The starting design is a helical minibinder of 70 residues that lays its first helix against GreA, a bacterial transcription elongation factor, here from the Parcubacteria group. The structures and binding outcomes described here all come from prediction, not experiment.

Target sequence: MKKQITKETLAKLKEELEYLKKTKRKEMAERLKEAISFGDLKENAAYHEAKDSQGFLEGRIIELEHMISNSIITDLKSSDKVIIGSKIVVTSDDGKDEFTIVSPIESNPLEGKISEDSPIGKSFIGKRKGDICETVTPSGEKLKYKIEEID

Starting binder: NSRRRLLLFILSVPDRDVREAAESFLEQAIESGINAEIAFKINYDKLKDPEQKKLFKEFFDFYMEILKAQ

In silico complex, binder last:
């Protein structure tokens, strides 16, 4: 099933893919080539580290290509439910917070941009103004929020 | 205040292993009084994926910023 993303998000995915293919892939190839050039001394660790890094890089490239090819561009609009692109204001016992629900690639917790697939993002998706949202930390601590506004 | 901001960061992370590492770090550094850099290294070394390590490092840097702002 195709996933809806914004035009801006698609552009960012393509930009990252080009960087990984044109720049990072070459850097990784040179690291691997250098690691192989060492004799049988300490080079096994460097080879394995470079190989692991190459695997993660190639995996990320495949993931990005898949995301781009399976995306449908949409203009997200205001809704009475929290969806990707929504800006929300929530309250809790300790105060007020503002979040923007974004795709995983745009996630930046420090700027209040939370991924729809994070625990807190999942608790907001589909909720309406006035709804109570609850999340639980790995240790079992519960945090509750009330949605005050959805833009 | 400060604890809430750290928990919000944790709950904003999709990766379960990173969330567990961050909360374990908080218990060690805050509840158990372990030196923060030691607690960081303990949990950092348990993560295998470079992207997991990067995100956990961002959490640690955020923790240190909050600590300095007190």
């Amino acid at each position: 099933m195709k996933k809806q993303i914004t035009k801006e998000t698609l552009a960012k995915l393509k930009e990252e893919l080009e960087y990984l293919k044109k720049t990072k892939r070459k850097e990784m190839a040179e690291r691997l080539k250098e690691a192989i050039s060492f004799g049988d001394l300490k080079e096994n660790a460097a080879y394995h580290e470079a190989k692991d890094s190459q695997g993660f890089l190639e995996g990320r490239i495949i993931e990005l290509e898949h995301m781009i090819s399976n995306s449908i561009i949409t203009d997200l609009k205001s809704s009475d439910k929290v969806i990707i692109g929504s800006k929300i204001v929530v309250t809790s016992d300790d105060g007020k917070d503002e979040f923007t629900i974004v795709s995983p690639i745009e996630s930046n917790p420090l700027e209040g941009k939370i991924s729809e697939d994070s625990p807190i993002g999942k608790s907001f998706i589909g909720k309406r103004k006035g709804d109570i949202c609850e999340t639980v930390t790995p240790s079992g601590e519960k945090l509750k929020y009330k949605i005050e506004e959805i833009d | 205040n400060s604890r809430r901001r750290l928990l919000l960061f944790i709950l904003s992370v999709p990766d379960r292993d990173v969330r567990e590492a961050a909360e374990s770090f908080l218990e060690q550094a805050i509840e158990s009084g372990i030196n923060a850099e030691i607690a960081f290294k303990i949990n950092y070394d348990k993560l295998k994926d470079p992207e997991q390590k990067k995100l956990f490092k961002e959490f640690f840097d955020f923790y240190m910023e909050i600590l300095k702002a007190q």

Along the binder's helix 1, Leu7, Leu8 and Leu11 meet a largely hydrophobic target surface formed by Phe99, Ile120, Thr137, Leu143 and Tyr145. Binder Arg3 and Arg4 make salt bridges to target Glu141 and Asp97, while Phe9 rests against the target's Pro109 and Leu110. Helix 2 runs past the target loop containing Pro138 and Ser139. Each variant is compared with the parent, the best design up to that point.

The first variant changes Arg3 to Glu, Leu11 to Lys and Pro50 to Phe, and predicted affinity decreases sharply. No reliable placement emerges, so any explanation rests on the parent. There, Arg3 pairs with target Glu141, which a glutamate would probably repel. Leu11 nestles among target Ile120, Thr137 and Leu143, an awkward place for a charge, and Pro50 in helix 4 touches target Phe56. Any of the three mutations could contribute.

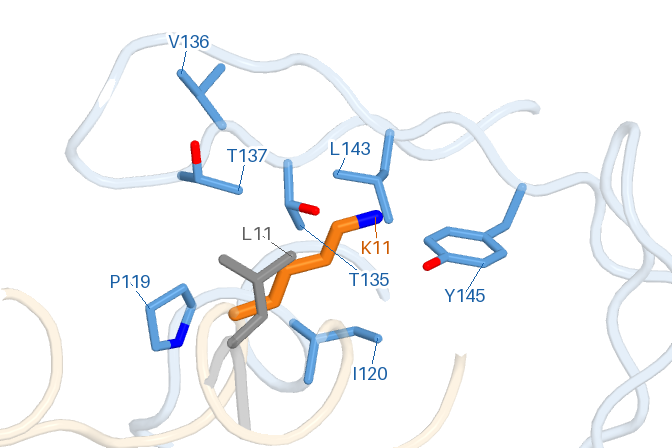
Leu11 to Lys, overlaid on the parent's pose near Ile120, Thr137 and Leu143, with the old side chain gray, the new one orange and target residues blue. Throughout, dashed lines are the polar contacts of just the one model drawn; the discussion ignores those that don't recur across predictions.

With Leu11 to Asn and Glu23 to Arg, predicted binding is greatly reduced, and the docking is again uncertain. Asparagine probably cannot replace leucine's hydrophobic surface. In helix 2, Glu23 hydrogen bonds to target Thr137 and Ser139, and a long, positive arginine may not fit that arrangement.

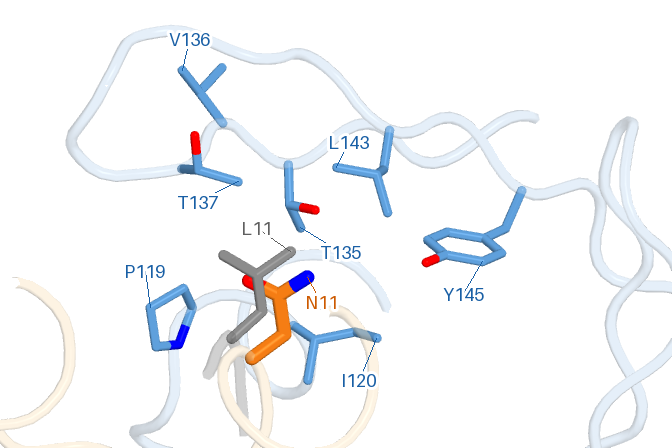
Leu11 to Asn, overlaid on the parent's pose beside target Ile120, Thr137 and Leu143.

Changing Glu23 to Gln and Ile38 to Glu gives a large increase in predicted affinity, and this becomes the parent. Gln23 still lies against target Pro138 and Ser139. It gives up the glutamate's hydrogen bonds, but it also removes a negative charge from beside target Glu141, which plausibly helps. Binder Ile10 replaces Glu20 as a partner for Pro138. Position 38, in helix 3, has no lasting target contact either way, though an indirect contribution remains possible.

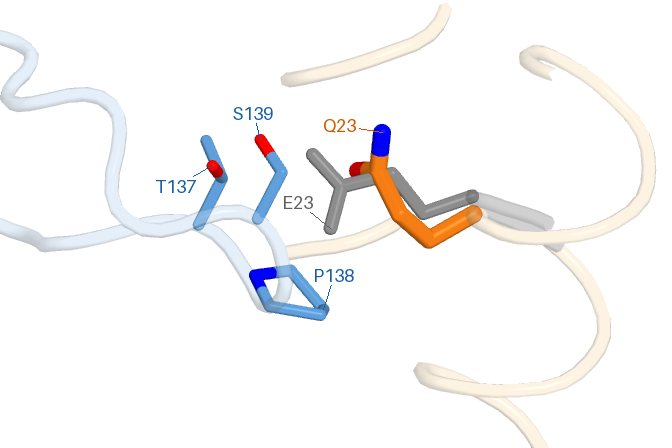
Glu23 to Gln beside target Thr137, Pro138 and Ser139.

Leu7 to Ile, Val13 to Arg and Glu27 to Arg together reduce predicted binding severely. The complex is too uncertain to read. In the parent, Leu7 touches target Thr137 and Leu143, and isoleucine's branching near the backbone could disturb that fit. Val13, in the loop after helix 1, only grazes target Ser118 and Pro119, as Glu27 in helix 2 does Ser139, so the cause is unresolved.

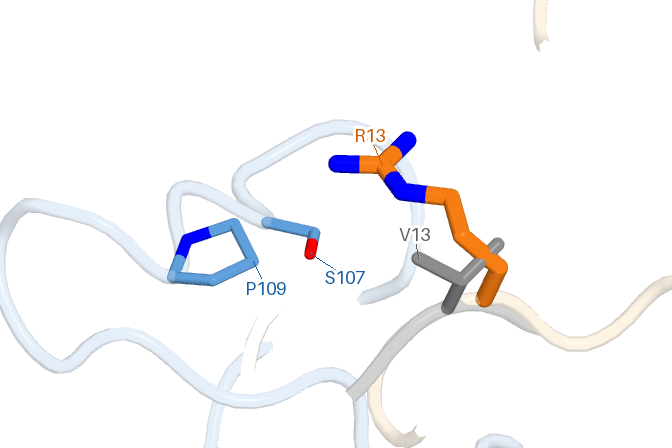
Val13 to Arg with target Ser107 and Pro109.

When Arg19 goes to Asp and Gln23 to Phe, predicted affinity decreases steeply, with no dependable binding mode. Both sit in helix 2, where Arg19 leans on target Pro119. Aspartate lacks arginine's long aliphatic stem, and phenylalanine may be too bulky for the place beside target Pro138 and Ser139.

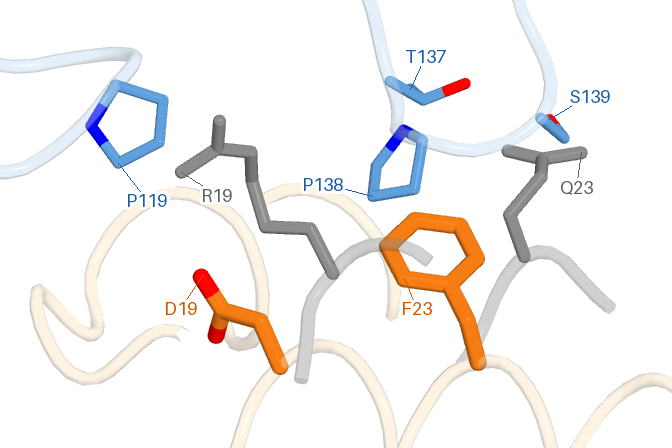
Gln23 to Phe and Arg19 to Asp near target Pro119, Pro138 and Ser139.

The combination of Asn1 to Leu, Arg19 to Tyr and Gln23 to Leu leaves predicted binding much reduced. This variant cannot be placed with confidence either. In the parent, the terminal Asn1 touches target Asp94 and Gln23 touches Ser139. Hydrophobic side chains may be poor partners for those polar groups, although the ring at 19 could equally be responsible.

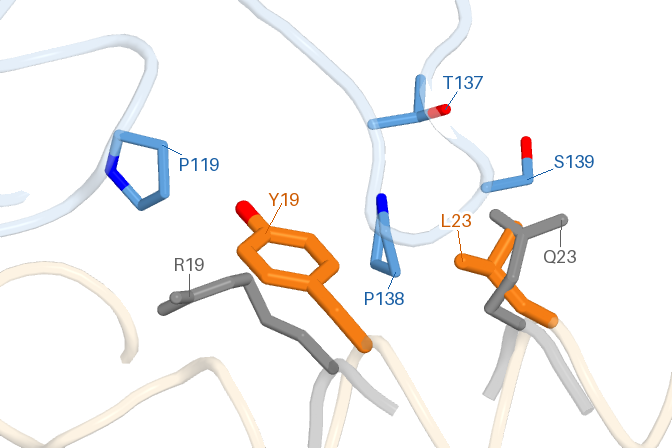
Gln23 to Leu and Arg19 to Tyr, overlaid on the parent's pose near target Pro119, Pro138 and Ser139.

Asn1 to Lys, Pro14 to Tyr and Arg19 to Tyr produce a large decrease in predicted affinity. The binder's position is again undefined. Lysine ought to suit target Asp94, which turns suspicion toward the tyrosines. Pro14, in the loop between helices 1 and 2, sits against target Asp117 and Ser118, and large rings there and at 19 might crowd this stretch.

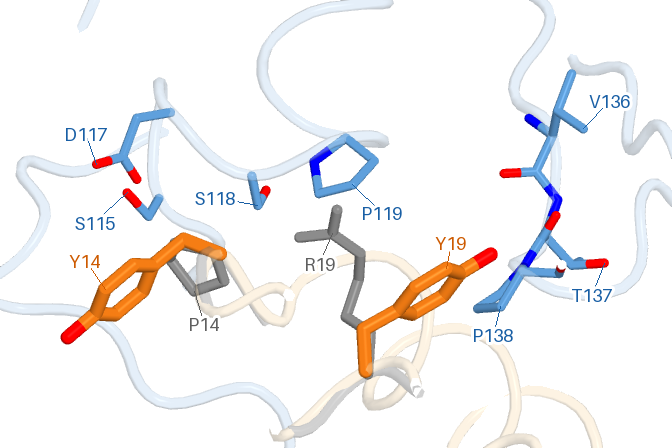
Pro14 to Tyr and Arg19 to Tyr, overlaid on the parent's pose by target Asp117, Ser118 and Pro119.

For Phe9 to Leu with Glu27 to Tyr, predicted binding is reduced. Leu9 still reaches target Pro109 and Leu110, but perhaps covers them less well than an aromatic ring does. Tyr27 makes no sustained contact, and binder Leu8 loses touch with target Phe99, which hints at a shift of helix 1.

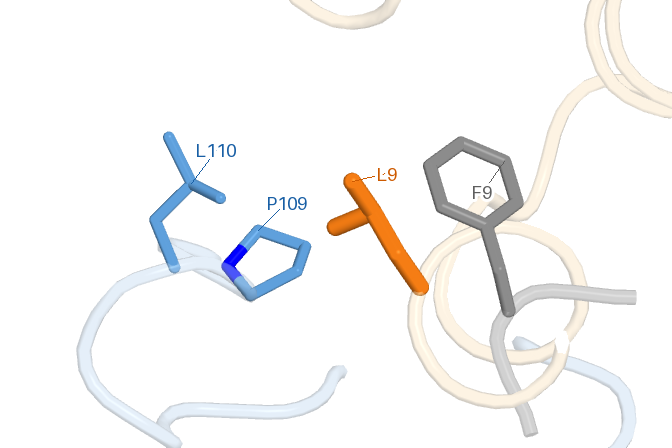
Phe9 to Leu against target Pro109 and Leu110.

Predicted affinity for the variant carrying Asn1 to Gln, Gln23 to Glu and Lys68 to Arg decreases. The restored glutamate recovers its hydrogen bonds to target Thr137 and Ser139, but also brings its charge back near Glu141, consistent with a repulsion that outweighs them. Other contacts go too: position 1 leaves target Asp94, and binder Leu7 and Ile10 leave Thr137 and Pro138. Position 68, in helix 4, stays clear of the target.

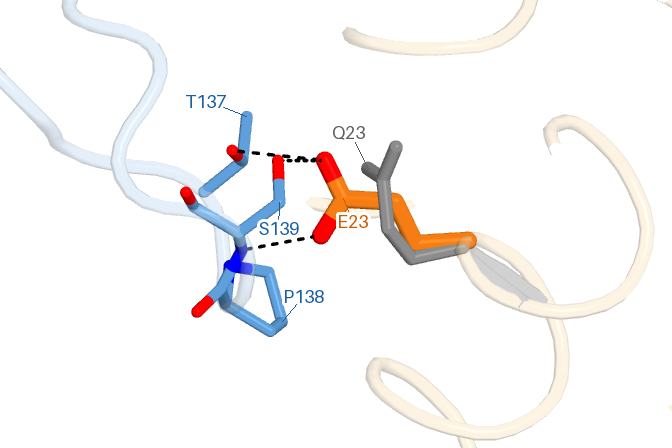
Gln23 to Glu by target Thr137, Pro138 and Ser139, with the parent overlaid on the new pose.

With Leu8 to Val and Pro14 to Ile, predicted binding is improved, and both mutations are carried forward. Val8, although smaller, keeps target Phe99 and Tyr145 and adds Ile120. Ile14 keeps Asp117 and Ser118 while extending to target Pro104 and Ser115, and binder Leu11 picks up Thr135. A snugger fit of helix 1 and its following loop is a reasonable reading, but the two mutations cannot be credited separately.

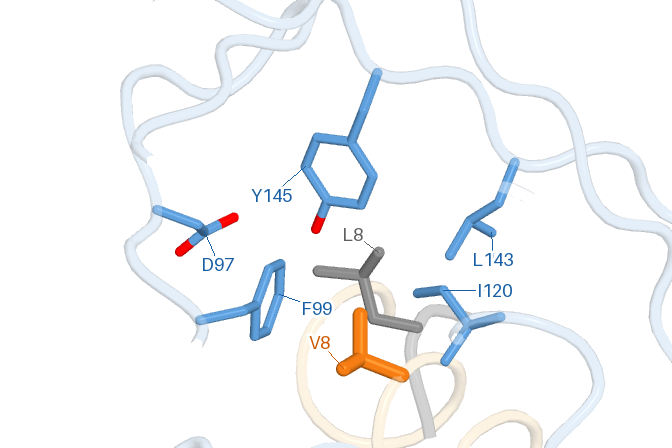
Leu8 to Val among target Phe99, Ile120 and Tyr145.

Mutating Arg4 to Thr, Ser12 to Thr and Gln23 to His decreases predicted affinity greatly. In this parent, Arg4 forms a salt bridge with target Asp94 and hydrogen bonds to Ser92 and Tyr145. The short, neutral threonine reaches only Asp94. Binder Asn1, Leu7 and Val8 also lose contacts, as though the start of helix 1 has loosened. Further along that helix, Thr12 adds target Ile114 and Ile120, while His23 keeps the glutamine's partners, making Arg4's loss the likeliest cause.

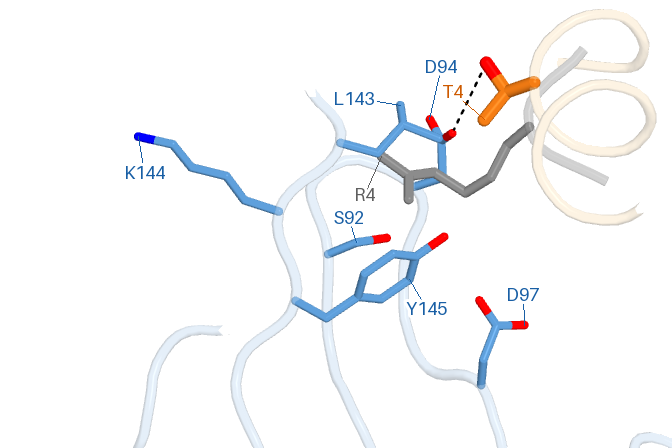
Arg4 to Thr near target Ser92, Asp94 and Tyr145.

Gln23 to Asp, Glu27 to Arg and Leu55 to Val together increase predicted affinity, giving a new parent. Asp23 touches target Pro138 and hydrogen bonds to both the side chain and backbone of Ser139. Being shorter than glutamate, it may gain those bonds while keeping its charge away from Glu141. Arg27 now rests on Ser139, and binder Arg4 trades its hydrogen bond to target Tyr145 for one to the Lys144 backbone. Val55, in helix 4, lies off the interface. The individual contributions are unknown, but Arg27 is evidently tolerable in this setting.

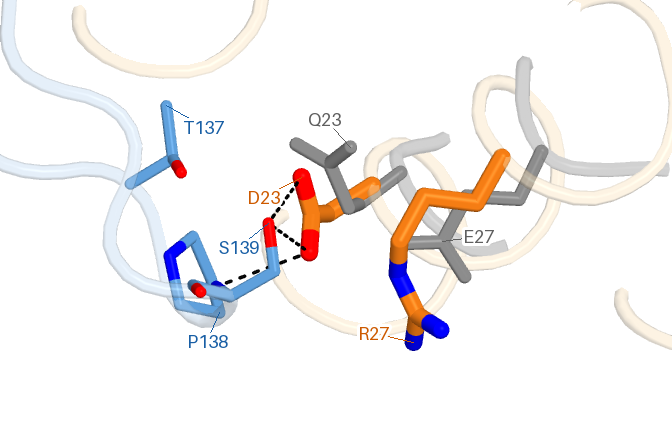
Gln23 to Asp and Glu27 to Arg beside target Thr137, Pro138 and Ser139.

After Leu11 to Met and Arg27 to Glu, predicted binding is essentially unchanged, and the parent stays. Methionine retains leucine's hydrophobic contacts and the main-chain hydrogen bond to target Ile120, and adds Pro119. Unlike lysine or asparagine, it preserves the nonpolar character of the position. Glu27 loses Ser139, so that contact seems dispensable unless the two effects cancel.

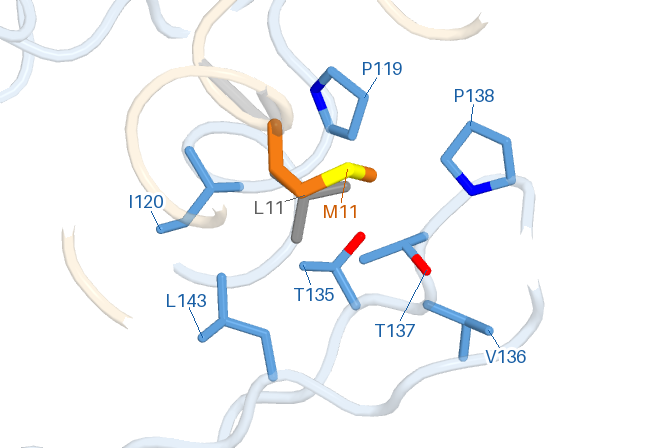
Leu11 to Met among target Pro119, Ile120, Thr137 and Leu143, with the parent overlaid on the new pose.

Ile34 to Val with Tyr44 to Arg makes no appreciable difference to predicted affinity, and neither is kept. These positions, in a loop and in helix 3 respectively, do not engage the target before or after mutation.

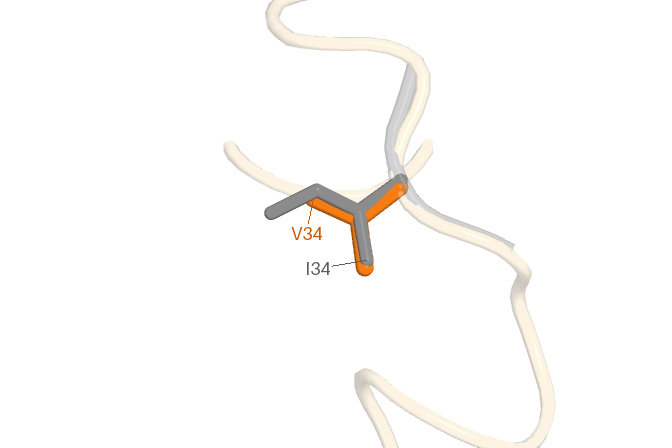
Ile34 to Val, with the parent overlaid on the new pose and no target residue close enough to draw.

When Arg19 becomes Gln and Arg27 becomes Lys, predicted affinity decreases. Position 19 leaves target Pro119 for Pro138, and binder Arg4 loses its hydrogen bond to the Lys144 backbone. Lys27 still touches Ser139, so the change at 19 looks more important, in keeping with the other variants that replaced this arginine.

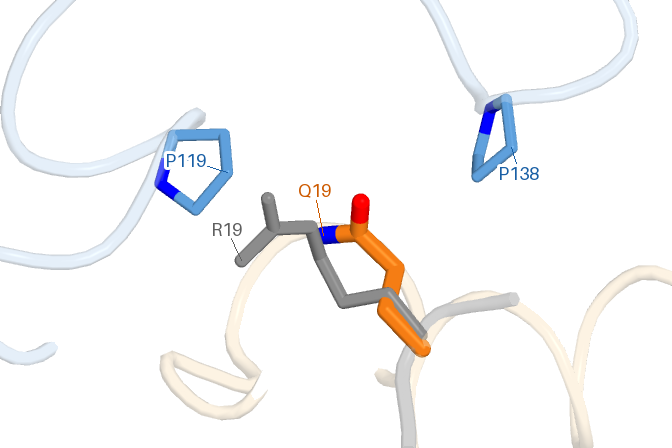
Arg19 to Gln with target Pro119 and Pro138.

Ser12 to Asn and Val13 to Ala leave predicted binding about the same, so the parent is retained. Asn12 keeps target Pro109, reaches Ile114, and hydrogen bonds to Ser107, Ser118 and the backbone of Ser115. Ala13 skims the surface much as valine did. The new bonds bring no evident gain, perhaps because they only replace bonds to water.

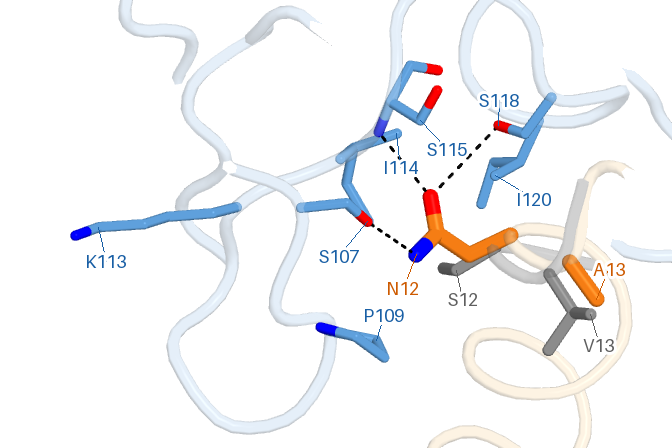
Ser12 to Asn and Val13 to Ala near target Ser107, Pro109, Ser115 and Ser118.

With Phe9 to Tyr and Phe62 to Ala, predicted affinity holds roughly level, and the mutations are not adopted. Tyr9 keeps an aromatic ring against target Pro109 and Leu110. In helix 4, Ala62 still touches Leu110 and binder Ile66 joins it, possibly making up for the missing ring.

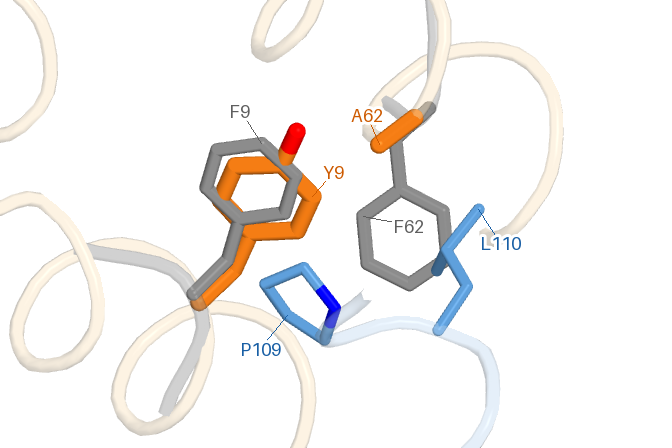
Phe9 to Tyr and Phe62 to Ala by target Pro109 and Leu110, with the parent overlaid on the new pose.

The best design overall therefore differs from the start by Leu8 to Val, Pro14 to Ile, Glu23 to Asp, Glu27 to Arg, Ile38 to Glu and Leu55 to Val. Its interface is modelled with confidence, and its predicted binding is greatly improved.

Final binder: NSRRRLLVFILSVIDRDVREAADSFLRQAIESGINAEEAFKINYDKLKDPEQKKVFKEFFDFYMEILKAQ

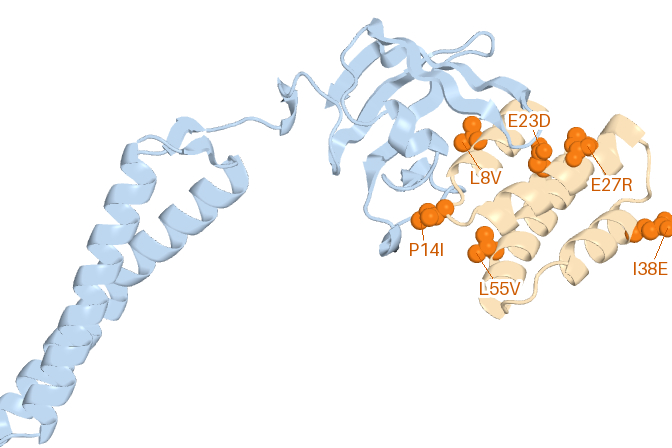
The final complex, with the target pale blue, the binder pale orange and side chains that differ from the start as orange spheres.

Since the mutations came in groups, the preferences are inferences. Against this GreA, the predictions favor a hydrophobic face on binder helix 1: leucine at 7, a compact valine at 8, and leucine or methionine at 11, covering the target surface around Phe99, Ile120 and Leu143. They favor an aromatic ring at 9 over target Pro109 and Leu110, and isoleucine at 14 reaching toward Pro104. Arginines at binder positions 3 and 4 complement target Glu141 and Asp94, and another at 19 lies against Pro119. Position 23 does best with aspartate, or else glutamine, beside target Pro138 and Ser139, while 12, 27 and 62 seem more forgiving.

The predictions argue against polar or charged side chains at 11, replacing the arginines at 3, 4 or 19, and a bulky ring at 14. At 23 they disfavor large or hydrophobic residues, and a glutamate whose charge comes close to target Glu141.